# A helical minibinder against a Skermanella XRE regulator

The target was an XRE family transcriptional regulator from Skermanella, or possibly one domain of it. Its site ran along a helix bearing aromatic, aliphatic and polar side chains and extended onto neighbouring helices and loops.

Target sequence: MKTRSFRIDKRYYAYLRLVSDIKHALTQALAEEHAERGLTMADMARVLDVDRSHISRKLSGETNMTLETLADLAYALGRPVRVSLPPRDVESRQSGE

Starting 65-residue binder: SAEEVLKYMKSMVDEVGTKKAEEIFNRALRAIKKYDTDDIKIAIIWSYIAELKVHIYELLLEENN

Co-folded model of the target and the binder:
């Protein structure tokens, strides 16, 4: 079985999926807090003691987000971060390899 | 502005030319419809650009098979 040629490209794919998931989660939470209690990026900036432009820059663009940044944004949203790594099913494990 | 980010995303969608890319773009348009605030719209559009980049990389992986 020849396995060595796939791994770097699939690792980057996994990274892109993680970035997409995190950005969707953060923007969904922002949209919900905005709808429920009028939360704005200015409010988040005030909580974190930064300019609003820092919040918009973190949520926008293509930059890699640090764990510290994720924690800060979730804190400003008033939302906990929960992480899980669920097992794959048999079909998913075969296609992911 | 939100309009500028949408134009950027649209140019990527047109370059990709797949039905899935168009569907991602249309979902972004629907998601921002109910907001007046540019900064929230921009953040939402970027989350869909991230999803579009996943789709683009999937196509590249298929091409290299």
């Amino acid at each position: 079985m020849k396995t060595r040629s796939f791994r770097i490209d699939k690792r980057y794919y996994a990274y892109l999926r993680l970035v997409s998931d995190i950005k969707h989660a953060l923007t969904q939470a922002l949209a919900e807090e905005h709808a429920e209690r009028g939360l704005t990026m200015a409010d988040m900036a005030r909580v974190l003691d930064v300019d609003r432009s820092h919040i918009s820059r973190k949520l926008s663009g293509e930059t890699n987000m640090t764990l510290e940044t994720l924690a800060d944004l979730a804190y400003a949203l008033g939302r906990p971060v929960r992480v899980s790594l669920p097992p794959r099913d048999v079909e998913s494990r075969q296609s992911g390899e | 502005s939100a309009e500028e980010v949408l134009k950027y995303m649209k140019s990527m969608v047109d370059e990709v030319g797949t039905k899935k890319a168009e569907e991602i773009f249309n979902r972004a348009l629907r998601a921002i419809k109910k907001y007046d605030t540019d900064d929230i719209k921009i953040a939402i559009i970027w989350s869909y650009i991230a999803e579009l980049k996943v789709h683009i990389y999937e196509l590249l992986l298929e091409e290299n098979n």

All structures and binding effects here were computed, and none was measured in a laboratory.

The binder engaged mainly through its third helix. Near the start of that helix, Asp39 and Ile40 met target Leu30, His34, Met41 and Arg52. The middle faced target Ser20, Lys23 and His24, and the far end lay against target Tyr13 and Leu16. Each design was made from, and compared with, the best one so far, called the baseline. Mutations always refer to the binder.

## The centre of the interface

Here is how the A50S, L61E variant fared: it was predicted to bind far worse than the starting design. Binder Ser50 still rested on target Ser20, but Glu61 gave up leucine's contacts with target Asp9 and Tyr13 and only grazed Ile8. Added polarity at either position could have been responsible.

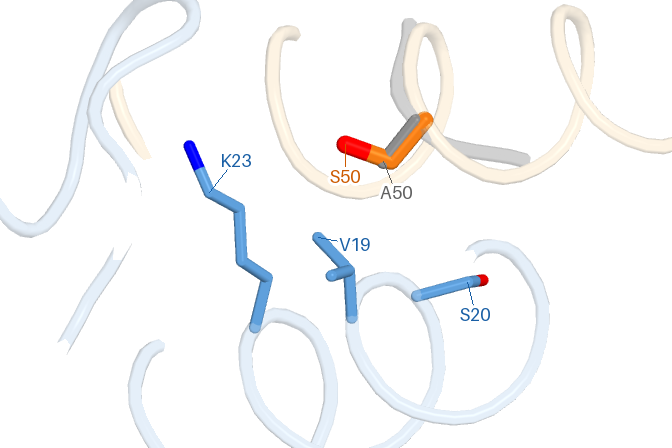
A50S beside target Val19, Ser20 and Lys23, with the old side chain gray, the new one orange and target residues blue. In every panel, a dashed line is a polar contact in that particular model; some don't hold up in repeat predictions, and the text doesn't count them.

According to the prediction, the W46L variant bound worse than the baseline. Tryptophan had covered target Ser60, Gly61 and Glu62, whereas leucine reached only Ser60, and binder Lys53 also stopped packing against Glu62. Leucine probably surrendered surface without offering an interaction of its own in return.

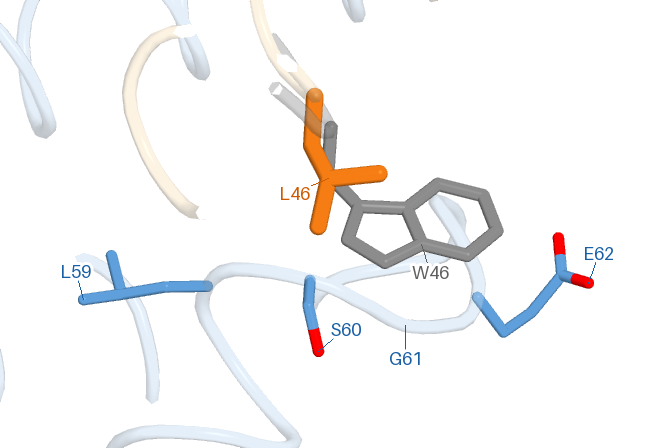
W46L with target Leu59, Ser60, Gly61 and Glu62.

Introducing S47I sharply lowered predicted binding. Isoleucine kept contact with target Lys23 and His24 and reached Thr27, but serine's side-chain and backbone hydrogen bonds to His24 disappeared. The branched side chain may have been too bulky for the helices to sit closely.

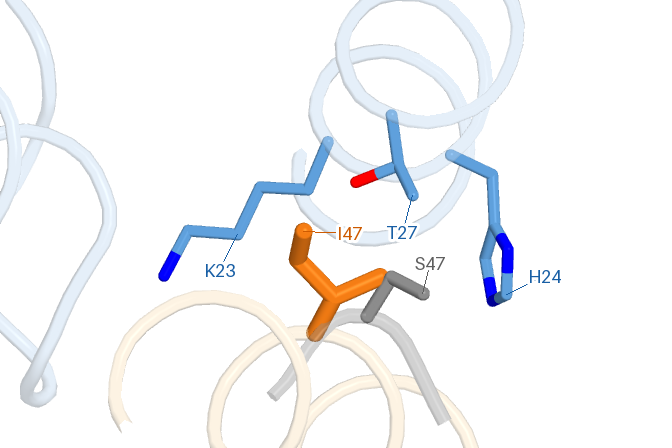
S47I with target Lys23, His24 and Thr27.

For the W46S, S47A variant, the verdict was better predicted binding, and it became the baseline. Binder Ser46 hydrogen-bonded to target Lys23 and the backbone of Leu59, while the backbone of binder Ala43 gained a bond to target Ser60. Binder Ala47 preserved the backbone bond to target His24. Small residues plausibly allowed a close, polar fit, although neither mutation could be credited alone.

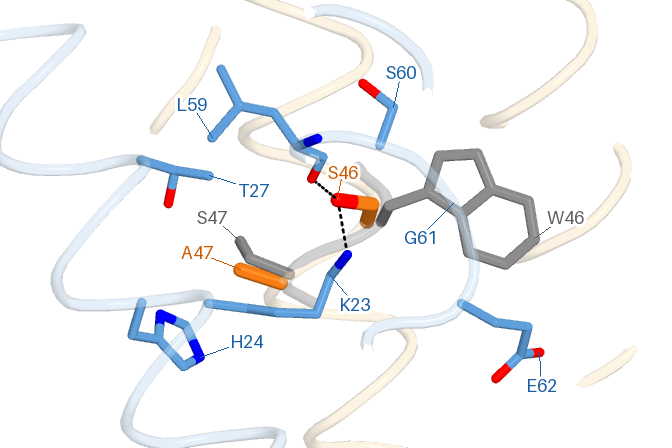
W46S and S47A with target Lys23, His24, Thr27 and Leu59 through Glu62.

The prediction placed the A50D variant below this new baseline in binding. Aspartate stayed against target Ser20 and even formed a salt bridge with Lys23, so the contacts did not explain the loss. Stripping water from a carboxylate in a tight space may have cost more than the bridge repaid.

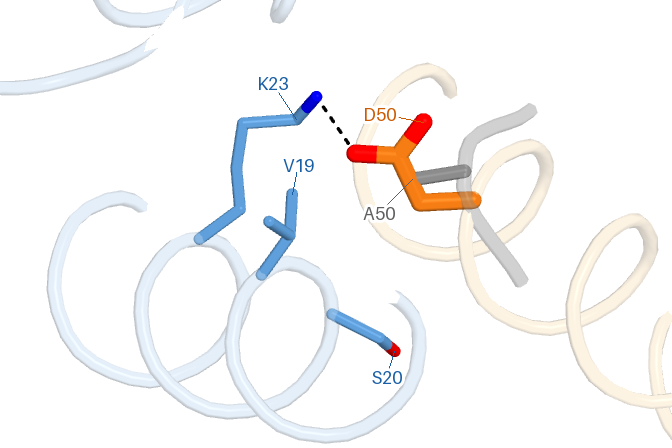
A50D with target Val19, Ser20 and Lys23.

## The flanks of the binding helix and the adjoining loop

Introducing A50G and L61V greatly weakened modelled binding. Glycine scarcely reached target Ser20, and valine merely brushed target Ile8 where leucine had rested on Ile8 and Tyr13. Both mutations removed packing, and glycine also tends to destabilize helices, so either could have contributed.

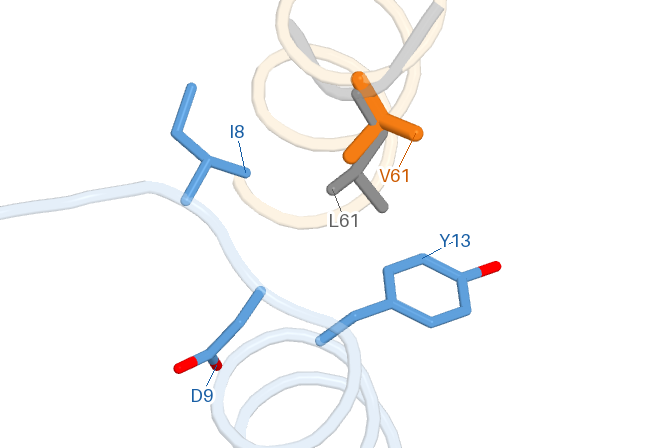
L61V with target Ile8, Asp9 and Tyr13.

The I42V, Y57L variant came out this way: it was predicted to bind worse. Binder position 42 only skimmed target Ser60 before and after. Binder Leu57 retained contact with target Tyr12, Tyr13 and Leu16 but lacked tyrosine's hydrogen bond to the Asp9 backbone. This paired design could not establish whether that bond, leucine's shape or the change at 42 mattered.

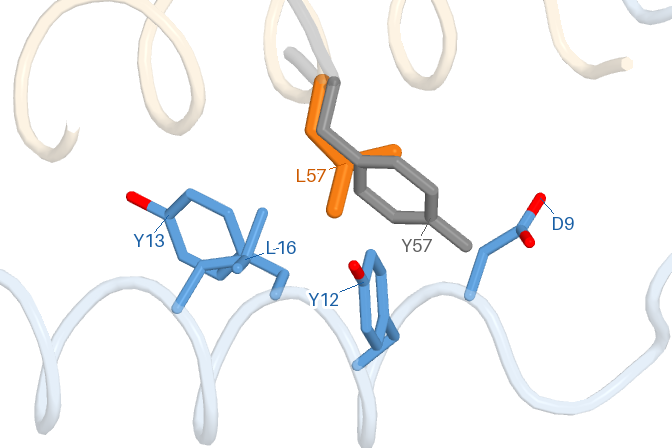
Y57L with target Asp9, Tyr12, Tyr13 and Leu16.

According to the prediction, the T37K, D39N variant bound about as well as the baseline, which was kept. Binder Lys37 met target Thr40, where threonine had only grazed His34. Binder Asn39 stayed on target Met41 but lost the salt bridge to Arg52. Either the bridge was worth little or the mutations offset each other.

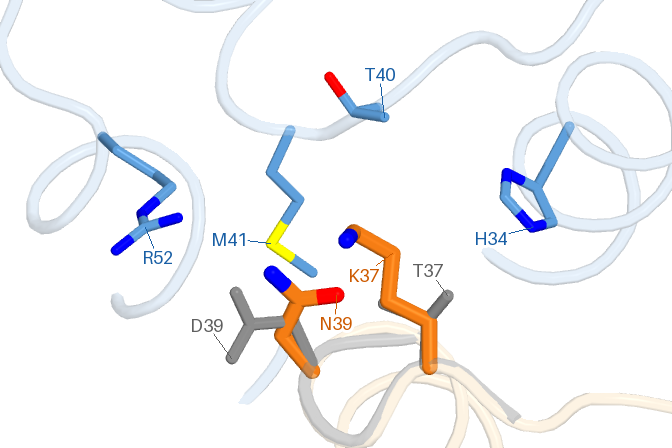
T37K and D39N with target His34, Thr40, Met41 and Arg52.

Introducing Y35V raised predicted binding, and it joined W46S and S47A in the baseline. The loop tyrosine had leaned on target Ala31 and His34, while valine made no lasting target contact. However, binder Asp36 and Thr37 now hydrogen-bonded to target His34, and binder Ala43 settled against target Leu59. Removing the ring apparently let other residues fit better.

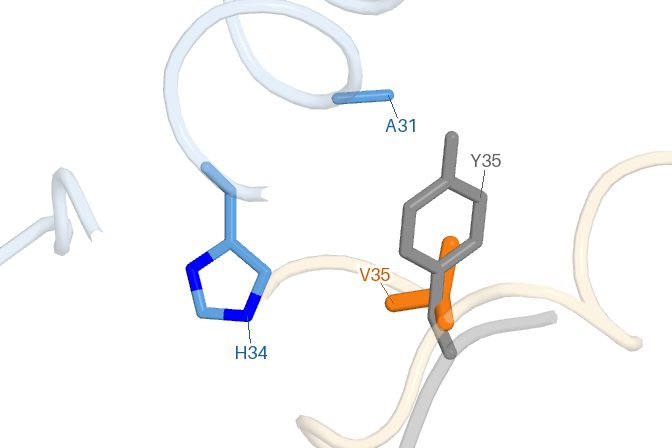
Y35V with target Ala31 and His34.

## The polar patches

With the E51Q variant, the result was weaker predicted binding than the updated baseline. Glutamate had hydrogen-bonded to target His24, whereas glutamine lost that bond and hardly touched Ser20. Because the two are similar in size, the charged carboxylate was probably the better partner for the histidine.

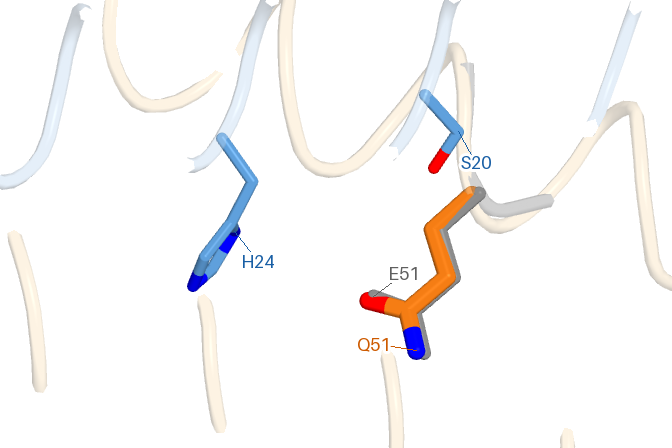
E51Q with target Ser20 and His24.

As modelled, the D39L, E51N variant bound worse than the baseline. Binder Leu39 lay against target Met41 and Arg52 without a salt bridge, and the short Asn51 made no hydrogen bond to target His24. That second loss echoed E51Q, though a cost from leucine could not be excluded.

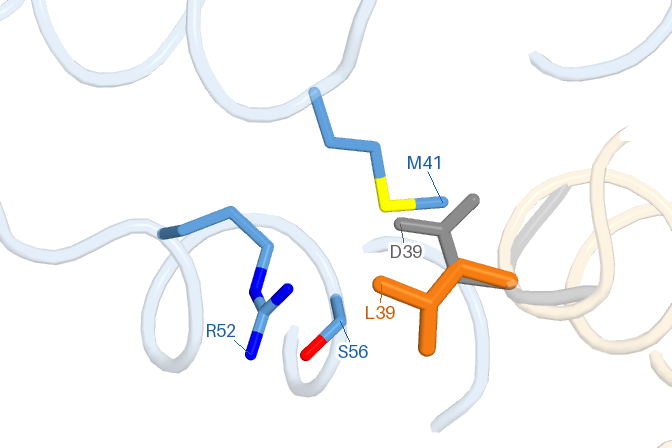
D39L with target Met41, Arg52 and Ser56.

Introducing A50R and L61Q caused a large drop in predicted binding. Binder Arg50 reached target Val19 and bonded to the Glu62 backbone, but brought its positive charge close to target Lys23. Binder Gln61 lost leucine's packing against target Ile8, Asp9 and Tyr13. Repulsion, crowding and lost nonpolar contact were all plausible causes.

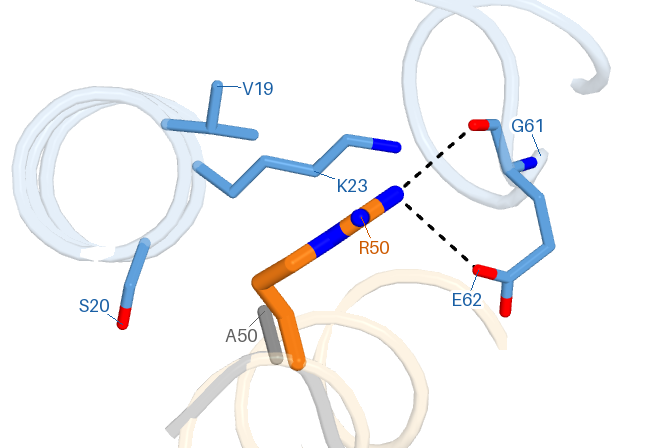
A50R with target Val19, Ser20, Lys23, Gly61 and Glu62.

## Packing along the binding helix

Here is what happened with the Y57A variant: predicted binding stayed about the same, and the baseline was retained. Alanine still touched target Ile8 and Tyr13 but lost Tyr12, Leu16 and the hydrogen bond to the Asp9 backbone. Despite its broad footprint, the tyrosine seemed to add little net benefit.

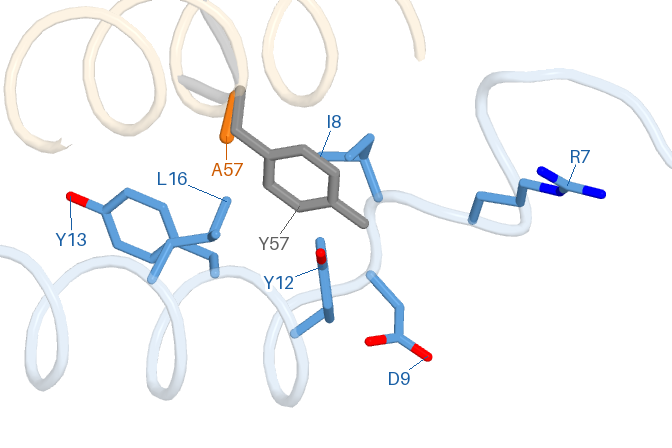
Y57A with target Ile8, Asp9, Tyr12, Tyr13 and Leu16.

According to the prediction, the A43V, E58I variant bound worse than the baseline. Binder Val43 added contacts with target Thr27 and Met41 but lost its backbone bond to Ser60. Binder Ile58 stayed on target Tyr13 without glutamate's hydrogen bond. Extra nonpolar contact apparently failed to replace the polar bonds, though each mutation's share was unresolved.

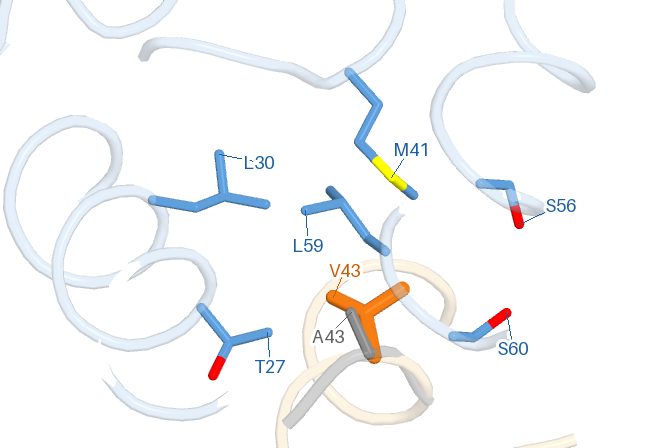
A43V with target Thr27, Met41, Leu59 and Ser60.

Introducing L61M left predicted binding essentially intact, and the baseline stood. Methionine lost target Ile8 and Asp9 but held on to Tyr13, suggesting that nonpolar contact with this ring was the useful part of leucine's role.

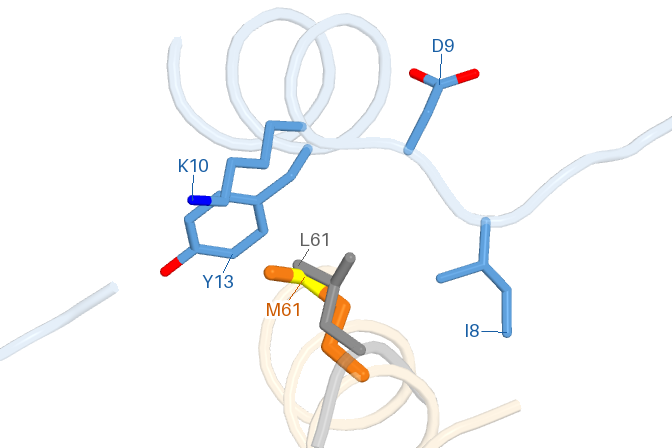
L61M with target Ile8, Asp9, Lys10 and Tyr13.

For the D39N variant, the answer was roughly unchanged predicted binding, so it was not carried forward. Asparagine kept target Met41 and lost the salt bridge to Arg52. With no second mutation to compensate, the bridge looked dispensable, as ion pairs that compete with water often are.

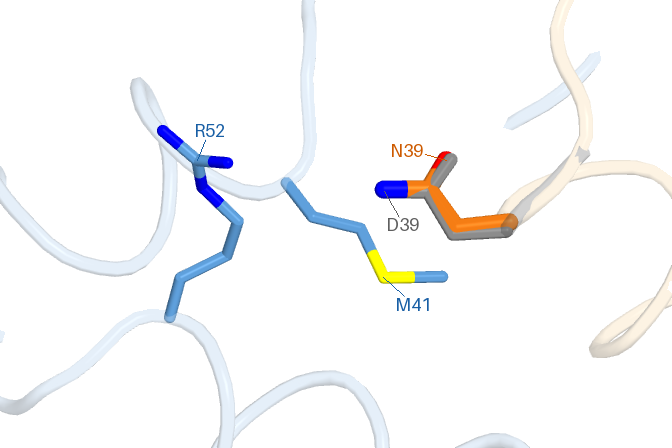
D39N with target Met41 and Arg52.

The prediction had the Y57M variant binding much like the baseline, which stayed in place. Flexible methionine lay across target Tyr12, Tyr13 and Leu16 without bonding to Asp9. As with Y57A, that hydrogen bond appeared unnecessary, making it an unlikely explanation for the earlier I42V, Y57L result.

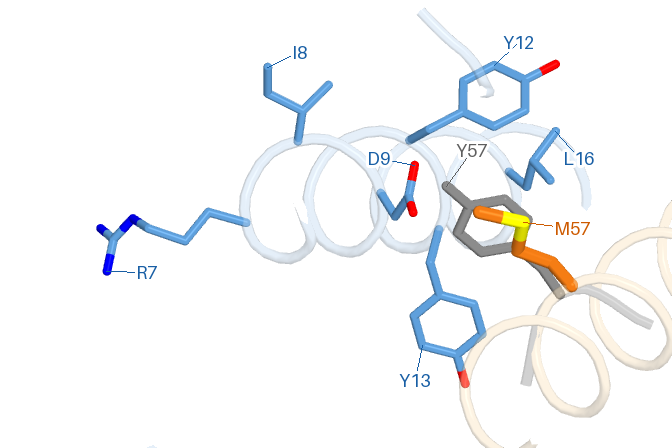
Y57M with target Ile8, Asp9, Tyr12, Tyr13 and Leu16.

Introducing L61I made little difference to computed binding, and leucine was kept. Isoleucine contacted target Ile8 and Tyr13 but not Asp9. Like methionine, it preserved the Tyr13 contact that glutamate, valine and glutamine had each lost in their paired designs.

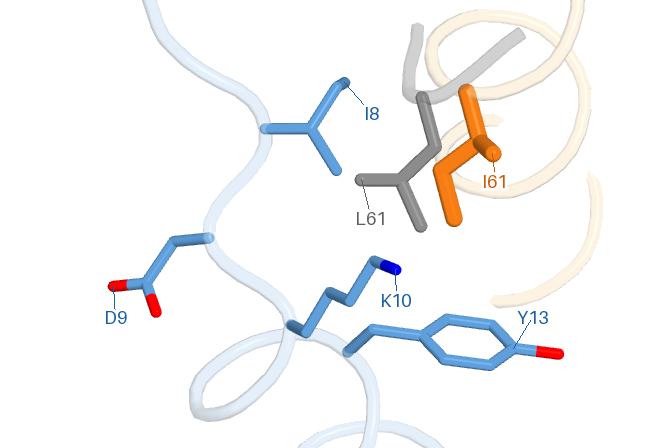
L61I with target Ile8, Asp9, Lys10 and Tyr13.

The A47V, N65P variant turned out as follows: it was predicted to bind far worse. Binder Val47 reached target Thr27 but lost the backbone bond to His24, and binder Ala43 came off target Leu59. The binder's terminal residue 65 had no stable target contact in either form. The resemblance to S47I pointed to crowding at 47, although proline's effect was not isolated.

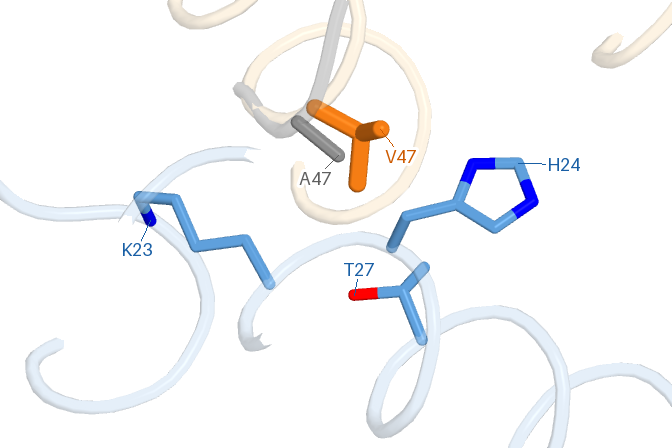
A47V with target Lys23, His24 and Thr27.

## The whole interface

The best design carried Y35V, W46S and S47A. It was predicted to bind far better than the start, and its interface was modelled with confidence.

Final binder: SAEEVLKYMKSMVDEVGTKKAEEIFNRALRAIKKVDTDDIKIAIISAYIAELKVHIYELLLEENN

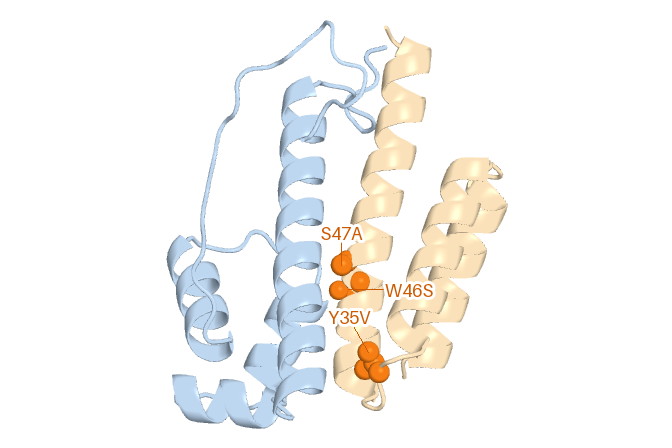
The final complex, with the target pale blue, the binder pale orange and side chains that differ from the start as orange spheres.

The predictions favored a binder helix with small residues at its centre: Ala43, Ala47 and Ala50, with Ser46 bonding to target Lys23 and Leu59. They also favored glutamate at 51 for target His24, and valine over tyrosine at 35, where the neighbouring loop residues could then bond to target His34. At 61, leucine, isoleucine or methionine served, each reaching target Tyr13. Binder Ile40, Tyr48, Lys53 and Val54 also lined the interface but were never varied, and Glu58 was changed only in a pair.

Binder position 39 tolerated asparagine, and 57 tolerated alanine or methionine. The predictions argued against branched side chains at 47, leucine at 46, aspartate at 50 and neutral amides at 51. On the less certain evidence of paired mutations, they also disfavored the other replacements tried for Ala50, valine at 43, and short or polar residues at 61.